The target was acylphosphatase from Betaproteobacteria.

Target sequence: MPELHVIVSGRVQGVGFRDATQDMGQQLGLAGWVRNRSDGTVQVYARGEAPMLGELRAWLASGPPLARVDGVLDLPVSGNERSISPSQSFARLPTL

Starting nanobody sequence: QVQLVESGGGSVQPGGSLRLSCVVSGYTFPIRVRGWFRQVPGKGLEWVSGINPATGETYYADSVKGRFTISQDNAKNTVYLQMNSLKPEDTAMYYCAALLFDSSANKYYRYWGKGTQVTVSS

Predicted complex (target, then binder):
């Protein structure tokens, strides 16, 4: 099953990014999660149909109106990201 | 009003070919994805293939890779599905779908055609 794992950098915390990402993931029918990182980035994991993952990736390049996205960087998918993902929903996880 | 109209379904023997077409009209937001789903009676909807109209990037379910080819003609607002090496398992109602995005409302809309039947049998 196709997967997406990215780090989003820029002015991306404190701007509603996690809630907006959760909403977009749900609208696209994707399962996964989003969380803040202590280094100021936002981490996103998603799985589902490849064209819907492509749409989420494109949306993350802009984010919600108050965000300024400087980059979207691919990360490897490990068992940890997959194992904490809900099977049918898109979750907002605590800051790590 | 957004409309999707499929054509090209029919009956064919195993190993045969069919080409489906879908014309999209009446949309006011950009189409982000065009594609095909299918449904065997009594079973859930299965995603088959998709294409991004702006980039031409194509996507396929594993069950159809190497046998089906999606393409588009943007001037005609038409997406095609060339189906080769058809198997009895490909028998289904095939639905065209389009995913539109309203950037001002931050909202996706998905529209469906009425479907075209594909039957693969001896």
């Amino acid at each position: 099953m196709p997967e997406l794992h990215v780090i989003v950098s820029g002015r991306v915390q404190g701007v509603g990014f996690r809630d907006a990402t959760q909403d977009m993931g749900q609208q696209l029918g994707l399962a996964g999660w989003v969380r803040n990182r202590s280094d100021g980035t936002v981490q996103v994991y998603a799985r589902g149909e490849a064209p819907m993952l492509g749409e989420l990736r494109a949306w993350l390049a802009s984010g919600p109106p108050l965000a300024r996205v400087d980059g979207v960087l691919d990360l490897p998918v490990s068992g940890n990201e997959r194992s904490i993902s809900p099977s049918q929903s898109f979750a907002r996880l605590p800051t790590l | 009003q957004v409309q999707l109209v499929e054509s090209g379904g029919g009956s064919v023997q195993p190993g045969g070919s069919l080409r489906l077409s879908c014309v999209v009209s009446g949309y006011t937001f950009p189409i982000r994805v065009r594609g095909w789903f299918r449904q065997v009676p009594g079973k859930g909807l299965e995603w088959v293939s998709g294409i991004n109209p702006a980039t031409g990037e194509t996507y396929y379910a594993d069950s159809v890779k190497g046998r089906f080819t999606i393409s588009q003609d943007n001037a005609k607002n038409t997406v095609y599905l060339q189906m080769n090496s058809l198997k009895p398992e490909d028998t289904a109602m095939y639905y065209c779908a389009a995913l539109l995005f309203d950037s001002s409302a931050n909202k996706y809309y998905r529209y469906w055609g009425k479907g075209t039947q594909v039957t693969v049998s001896s």

Every structure and every effect on binding described here was computed, not measured.

The first step changed the nanobody's Asn52 to Tyr in CDR2 and Arg110 to Phe in CDR3. The old residues only grazed the target's Glu55 and Met52, respectively. Predicted affinity was much lower, and the variant could not be placed reliably on the target. Aromatic bulk may have fitted poorly at these edges, and the starting design remained the incumbent.

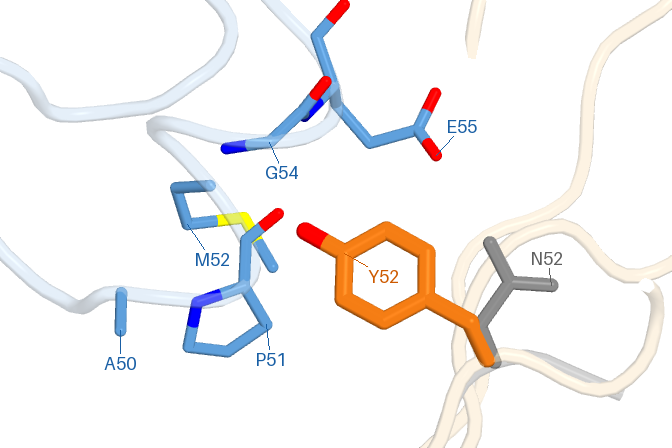
Asn52 to Tyr is overlaid on the earlier pose near target Pro51, Met52 and Glu55, with the old side chain gray, the new one orange and the target blue. Dashes in these pictures mark polar contacts in a single prediction; the discussion ignores those that don't recur across predictions.

Next came Tyr59 to Phe in CDR2 and Tyr108 to Lys in CDR3. Tyr59 rested on target Ala50 and Pro51. Tyr108 lay against target Met24, Leu28 and Glu55, with a hydrogen bond to Glu55 and a backbone hydrogen bond to Gln27. The pair was expected to reduce affinity sharply. No dependable pose emerged, but a charged lysine was plausibly a poor partner for methionine and leucine.

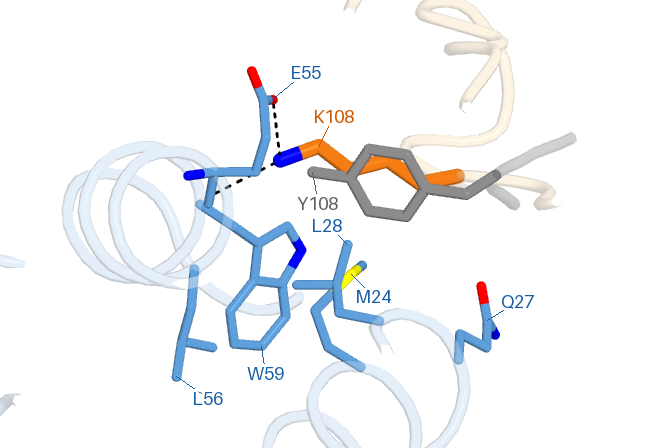
Tyr108 to Lys is shown among target Met24, Gln27, Leu28 and Glu55.

The third step combined Arg32 to His, at a CDR1 position that formed a salt bridge with target Glu55, and Tyr108 to Trp, over target Met24 and Leu28. Predicted affinity fell far below the incumbent's, and the binding mode became uncertain. Histidine, short and mostly neutral, probably could not keep the bridge, and tryptophan may have been too large.

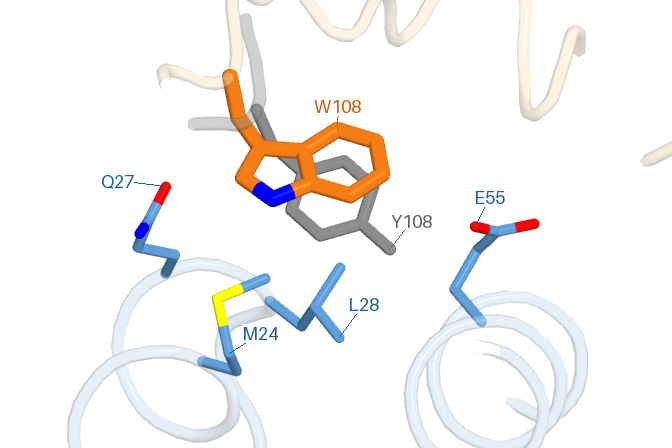
Tyr108 to Trp is overlaid on the earlier pose beside target Met24, Leu28 and Glu55.

Within CDR3, the next mutations were Ser103 to Pro and Asn106 to Gly. Ser103 had no lasting target contact, while Asn106 made a hydrogen bond to target Trp59 and a backbone one to Gln27. Predicted affinity was lower, with no clear pose. Proline restricts a backbone and glycine loosens it, so either might have disturbed the loop.

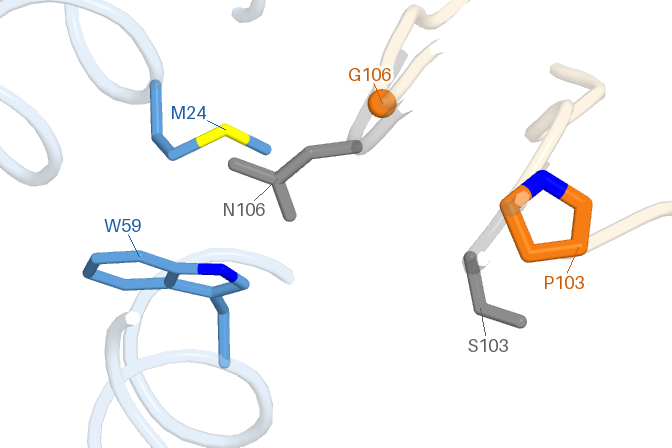
Ser103 to Pro and Asn106 to Gly appear with target Met24 and Trp59.

Val33 to Trp altered a CDR1 residue touching target Pro51 and Met52, while Tyr108 to Phe removed the hydroxyl near target Glu55. Together they were expected to reduce affinity. The new contacts were uncertain. Tryptophan may have crowded a space suited to valine, though the two effects could not be separated.

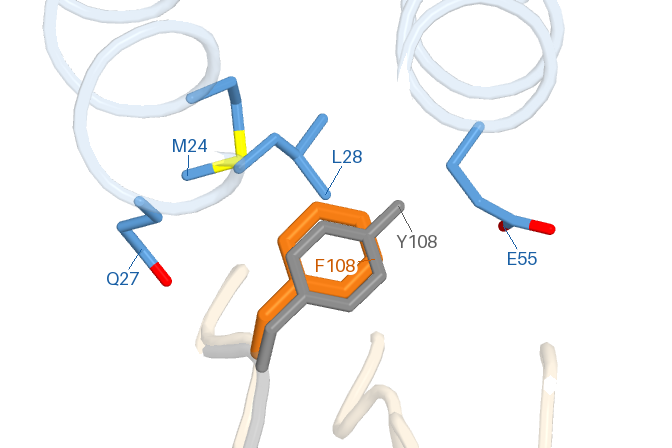
Tyr108 to Phe is shown against target Met24, Gln27, Leu28 and Glu55.

Arg32 to Lys and Tyr108 to Trp then replaced the residues that bonded with target Glu55. Predicted affinity was far lower, and no convincing complex formed. Lysine kept the charge, which suggested that arginine's reach mattered, that the larger ring at 108 did not fit, or both.

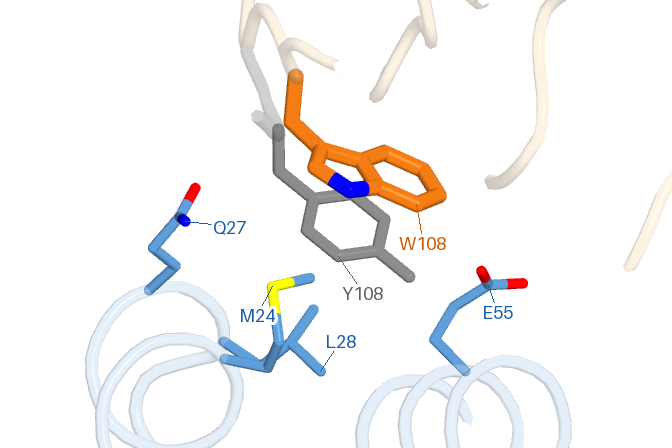
Tyr108 to Trp is laid onto the earlier pose near target Met24, Gln27, Leu28 and Glu55.

The following step paired Tyr59 to His, over target Ala50 and Pro51, with Phe101 to Tyr, where CDR3 leaned on target Met24. This was expected to reduce affinity greatly, and it left the pose unresolved. Both mutations put more polar rings against nonpolar surfaces, where shedding water may have gone unrewarded.

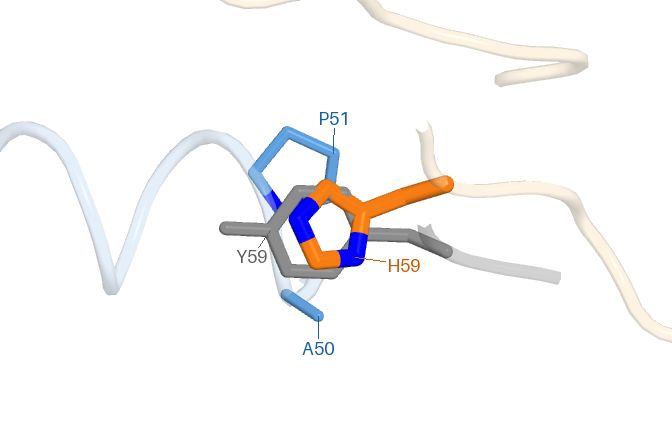
Tyr59 to His appears beside target Ala50 and Pro51.

Tyr59 to Phe returned, again over target Ala50 and Pro51, now with Tyr108 to Gly at the Met24 and Leu28 patch. The result was a much lower predicted affinity, without a trustworthy pose. Glycine presumably left that patch uncovered, so little could be learned about the milder change at 59.

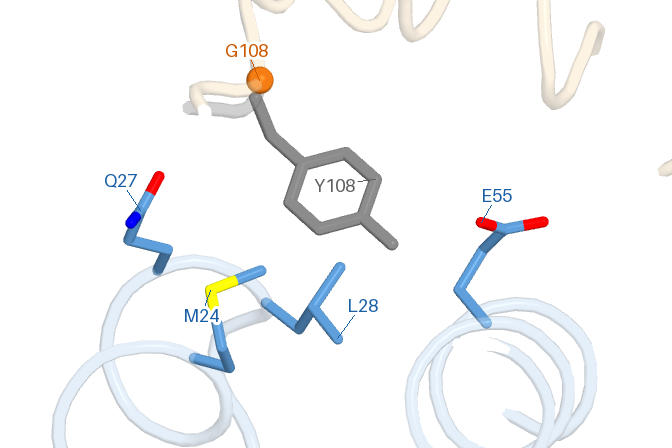
Tyr108 to Gly is overlaid on the earlier pose by target Met24, Leu28 and Glu55.

Glu57 to Val and Thr58 to Ile changed neighbouring CDR2 residues, neither in steady contact with the target. Predicted affinity was higher, and the variant became the incumbent. The new side chains made no steady contact either, so the interface did not explain the gain. An indirect effect on loop shape or charge was possible.

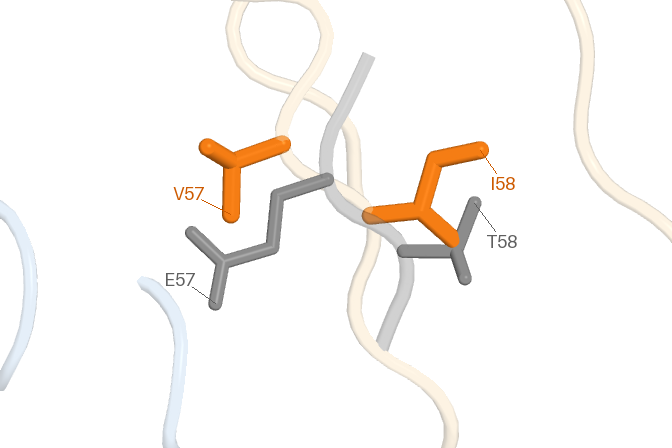
Glu57 to Val and Thr58 to Ile are shown with no target residue close enough to draw.

On that background came Phe101 to Ile and Tyr108 to Glu. Phe101 now touched target Met24 and Trp59, and Tyr108 spanned target Met24, Gln27, Leu28 and Glu55. The mutations were expected to reduce affinity severely, and the nanobody found no reliable position. Losing both rings probably cost hydrophobic packing, and the new glutamate may have repelled Glu55.

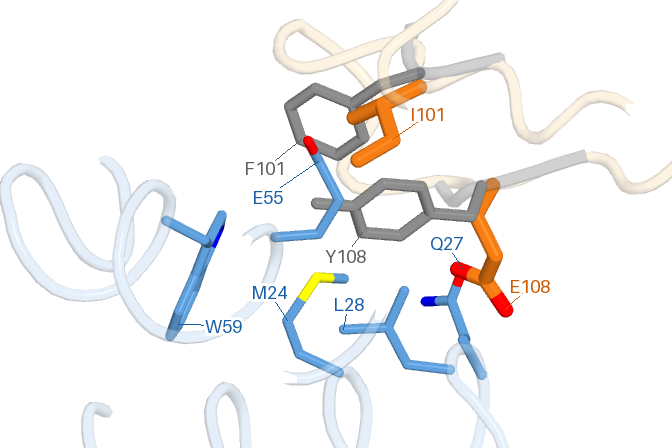
Phe101 to Ile and Tyr108 to Glu are laid onto the earlier pose near target Met24, Leu28, Glu55 and Trp59.

The next step made Val33 to Leu and Asn52 to Thr. In the incumbent, Val33 sat against target Pro51 and Glu55, and Asn52 brushed Glu55. This pair was expected to enhance affinity and was carried forward. Leu33 touched only Pro51, Thr52 had no steady partner, and the nanobody's framework Trp47 lost its contact with target Glu49. Those losses offered no obvious explanation, although leucine may have fitted the proline more comfortably.

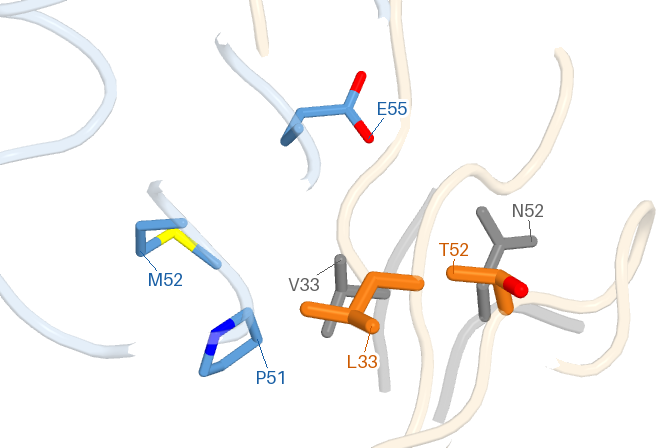
Val33 to Leu and Asn52 to Thr appear with target Pro51, Met52 and Glu55.

Tyr59 to Trp and Arg110 to Asp followed. Tyr59 still covered target Ala50 and Pro51, while Arg110 skimmed target Gln27, Leu28 and Met52. Predicted affinity was much lower, with no settled pose. The larger ring may have been crowded, or the reversed charge unwelcome near a target surface bearing several acidic residues.

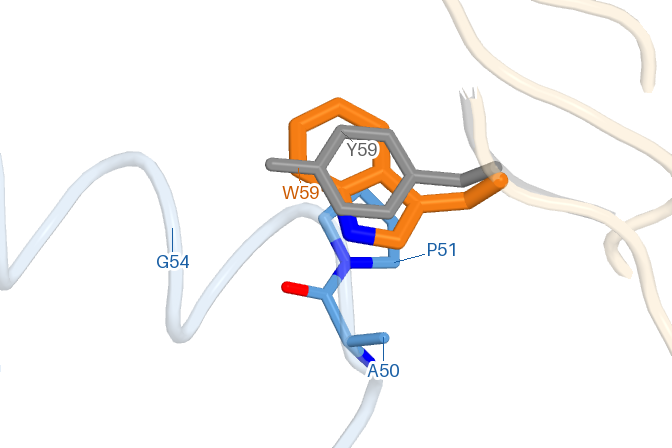
Tyr59 to Trp is overlaid on the earlier pose beside target Ala50, Pro51 and Gly54.

In CDR3, Leu99 to Phe changed a residue resting on target Met52, and Arg110 to Leu changed one lightly touching target Gln27, Leu28 and Met52. They were expected to reduce affinity substantially. Phe99 still met Met52, but Leu110 had no steady contact, and the nanobody's Tyr108 stopped packing against Gln27. Either the added bulk or the missing arginine may have shifted the loop.

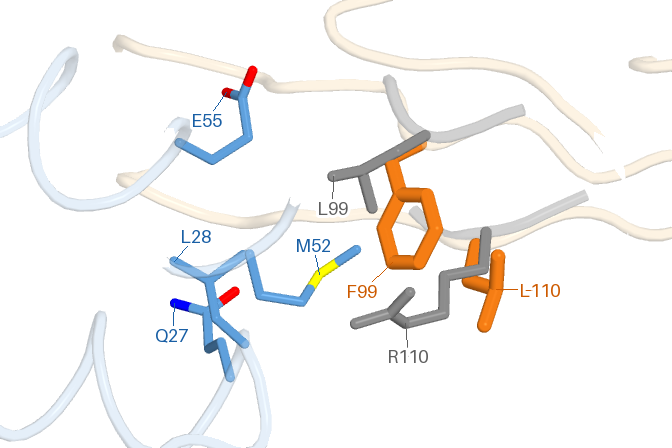
Leu99 to Phe and Arg110 to Leu are shown with target Gln27, Leu28, Met52 and Glu55.

Then came Arg32 to Pro, at the salt bridge to target Glu55, and Leu99 to Tyr, against target Met52. Predicted affinity dropped steeply, and the complex was poorly defined. Proline could not supply the bridge, and an aromatic ring may again have been too bulky at 99.

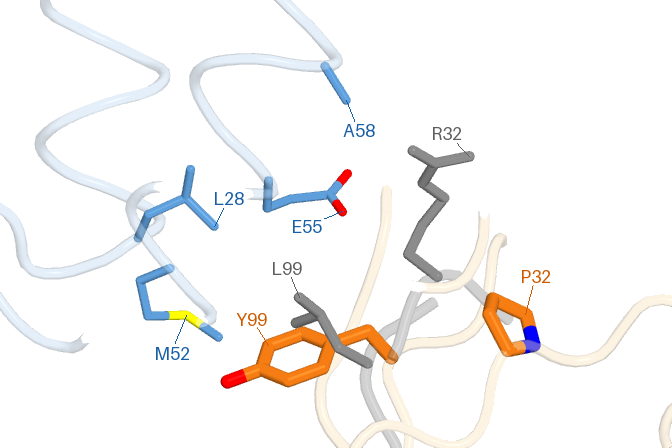
Arg32 to Pro and Leu99 to Tyr are laid onto the earlier pose near target Leu28, Met52, Glu55 and Ala58.

Phe101 to Arg and Tyr108 to Asn replaced the rings that shared target Met24 and reached its Trp59 and Leu28, respectively. Predicted affinity was far lower than the incumbent's. There was no credible pose to inspect, but polar side chains probably served this hydrophobic patch badly.

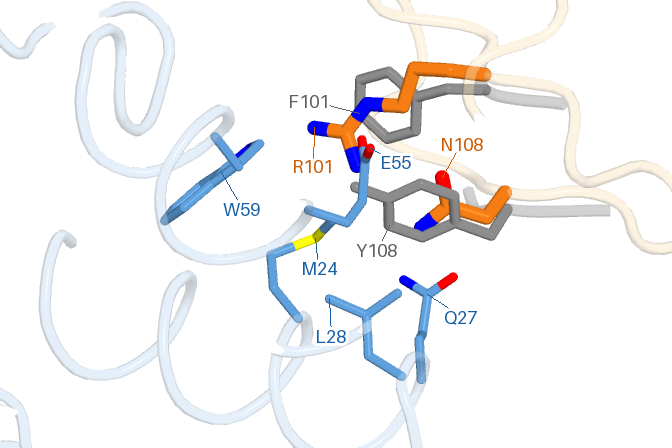
Phe101 to Arg and Tyr108 to Asn are overlaid on the earlier pose by target Met24, Leu28 and Trp59.

Another step joined Asn106 to Arg with Tyr108 to Phe. Asn106 had a hydrogen bond to target Trp59, Tyr108 had one to target Glu55, and both made backbone hydrogen bonds with target Gln27. The combination was expected to enhance affinity and became the incumbent. Arg106 lay along target Ala20, Met24 and Trp59 and formed a salt bridge with Asp23. Phe108 still covered Met24, Gln27 and Leu28, and the backbone bonds survived. Arginine's long nonpolar stem and charged tip plausibly outweighed the lost bonds to Trp59 and Glu55, although neither mutation was tested alone.

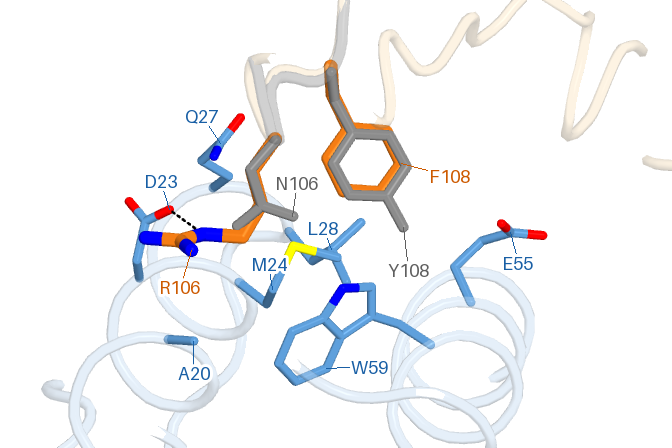
Asn106 to Arg and Tyr108 to Phe appear among target Ala20, Asp23, Met24, Gln27, Leu28 and Trp59.

Arg106 to Leu and Phe108 to Asp revisited those positions, one bridging to target Asp23 and the other covering target Met24 and Leu28. Predicted affinity was much lower, and the placement became unreliable. Leucine could not pair with Asp23, and aspartate likely put a charge where a nonpolar ring had been favored.

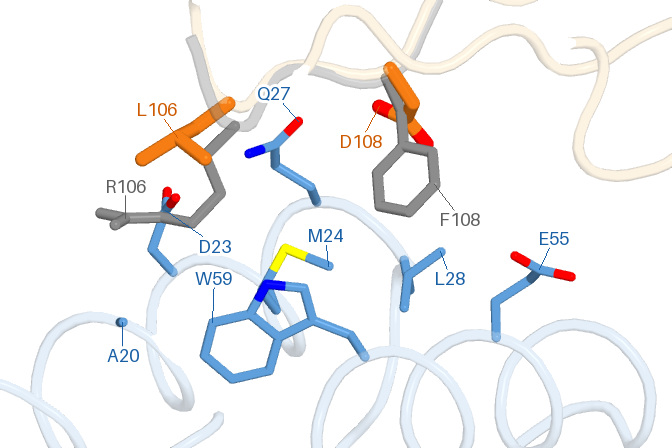
Arg106 to Leu and Phe108 to Asp are laid onto the earlier pose near target Asp23, Met24, Leu28 and Trp59.

Back in CDR2 came Thr52 to Lys and Tyr59 to Val. Thr52 now grazed target Glu55, and Tyr59 rested on target Ala50 and Pro51. These were expected to reduce affinity heavily, and no firm pose was found. Valine was perhaps too short to replace the ring, and lysine may have been hard to accommodate despite the nearby glutamate.

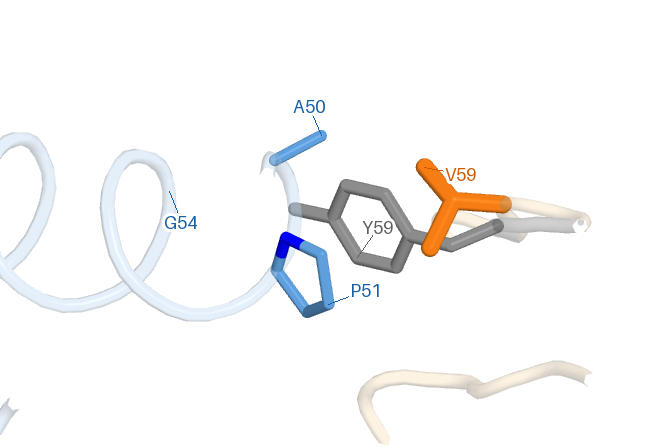
Tyr59 to Val is overlaid on the earlier pose beside target Ala50, Pro51 and Gly54.

The best design overall thus carried Val33 to Leu, Asn52 to Thr, Glu57 to Val, Thr58 to Ile, Asn106 to Arg and Tyr108 to Phe. Its predicted affinity was far higher than the starting nanobody's, and its interface was modelled with confidence.

Final sequence: QVQLVESGGGSVQPGGSLRLSCVVSGYTFPIRLRGWFRQVPGKGLEWVSGITPATGVIYYADSVKGRFTISQDNAKNTVYLQMNSLKPEDTAMYYCAALLFDSSARKFYRYWGKGTQVTVSS

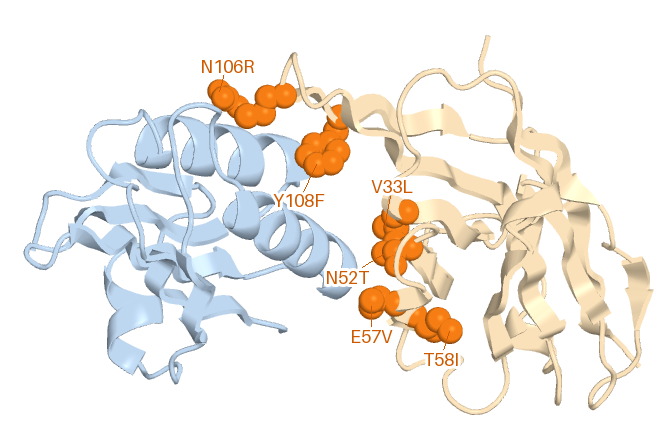
The final complex shows the target in pale blue, the nanobody in pale orange and the mutated side chains as orange spheres.

Taken together, the predictions favored a binder that covered the target's hydrophobic helical surface and paired arginines with the acids beside it. In CDR3, that meant Phe101 on target Met24 and Trp59, Phe108 or a tyrosine on Met24 and Leu28, and aliphatic Leu99 on Met52, with backbone hydrogen bonds from positions 106 and 108 to Gln27. The binder's Leu33, Trp47 and Tyr59 gathered around target Pro51, while its Arg32 and Arg106 reached target Glu55 and Asp23. Its Thr52, Val57 and Ile58 accompanied predicted gains for reasons the contacts left open.

Because mutations came in pairs, the warnings for individual positions remained inferences. The predictions disfavored designs that put charged, small or oversized residues at binder position 108, enlarged Leu99 or position 33 to an aromatic ring, or replaced Arg32, Tyr59, Phe101 or even the lightly engaged Arg110.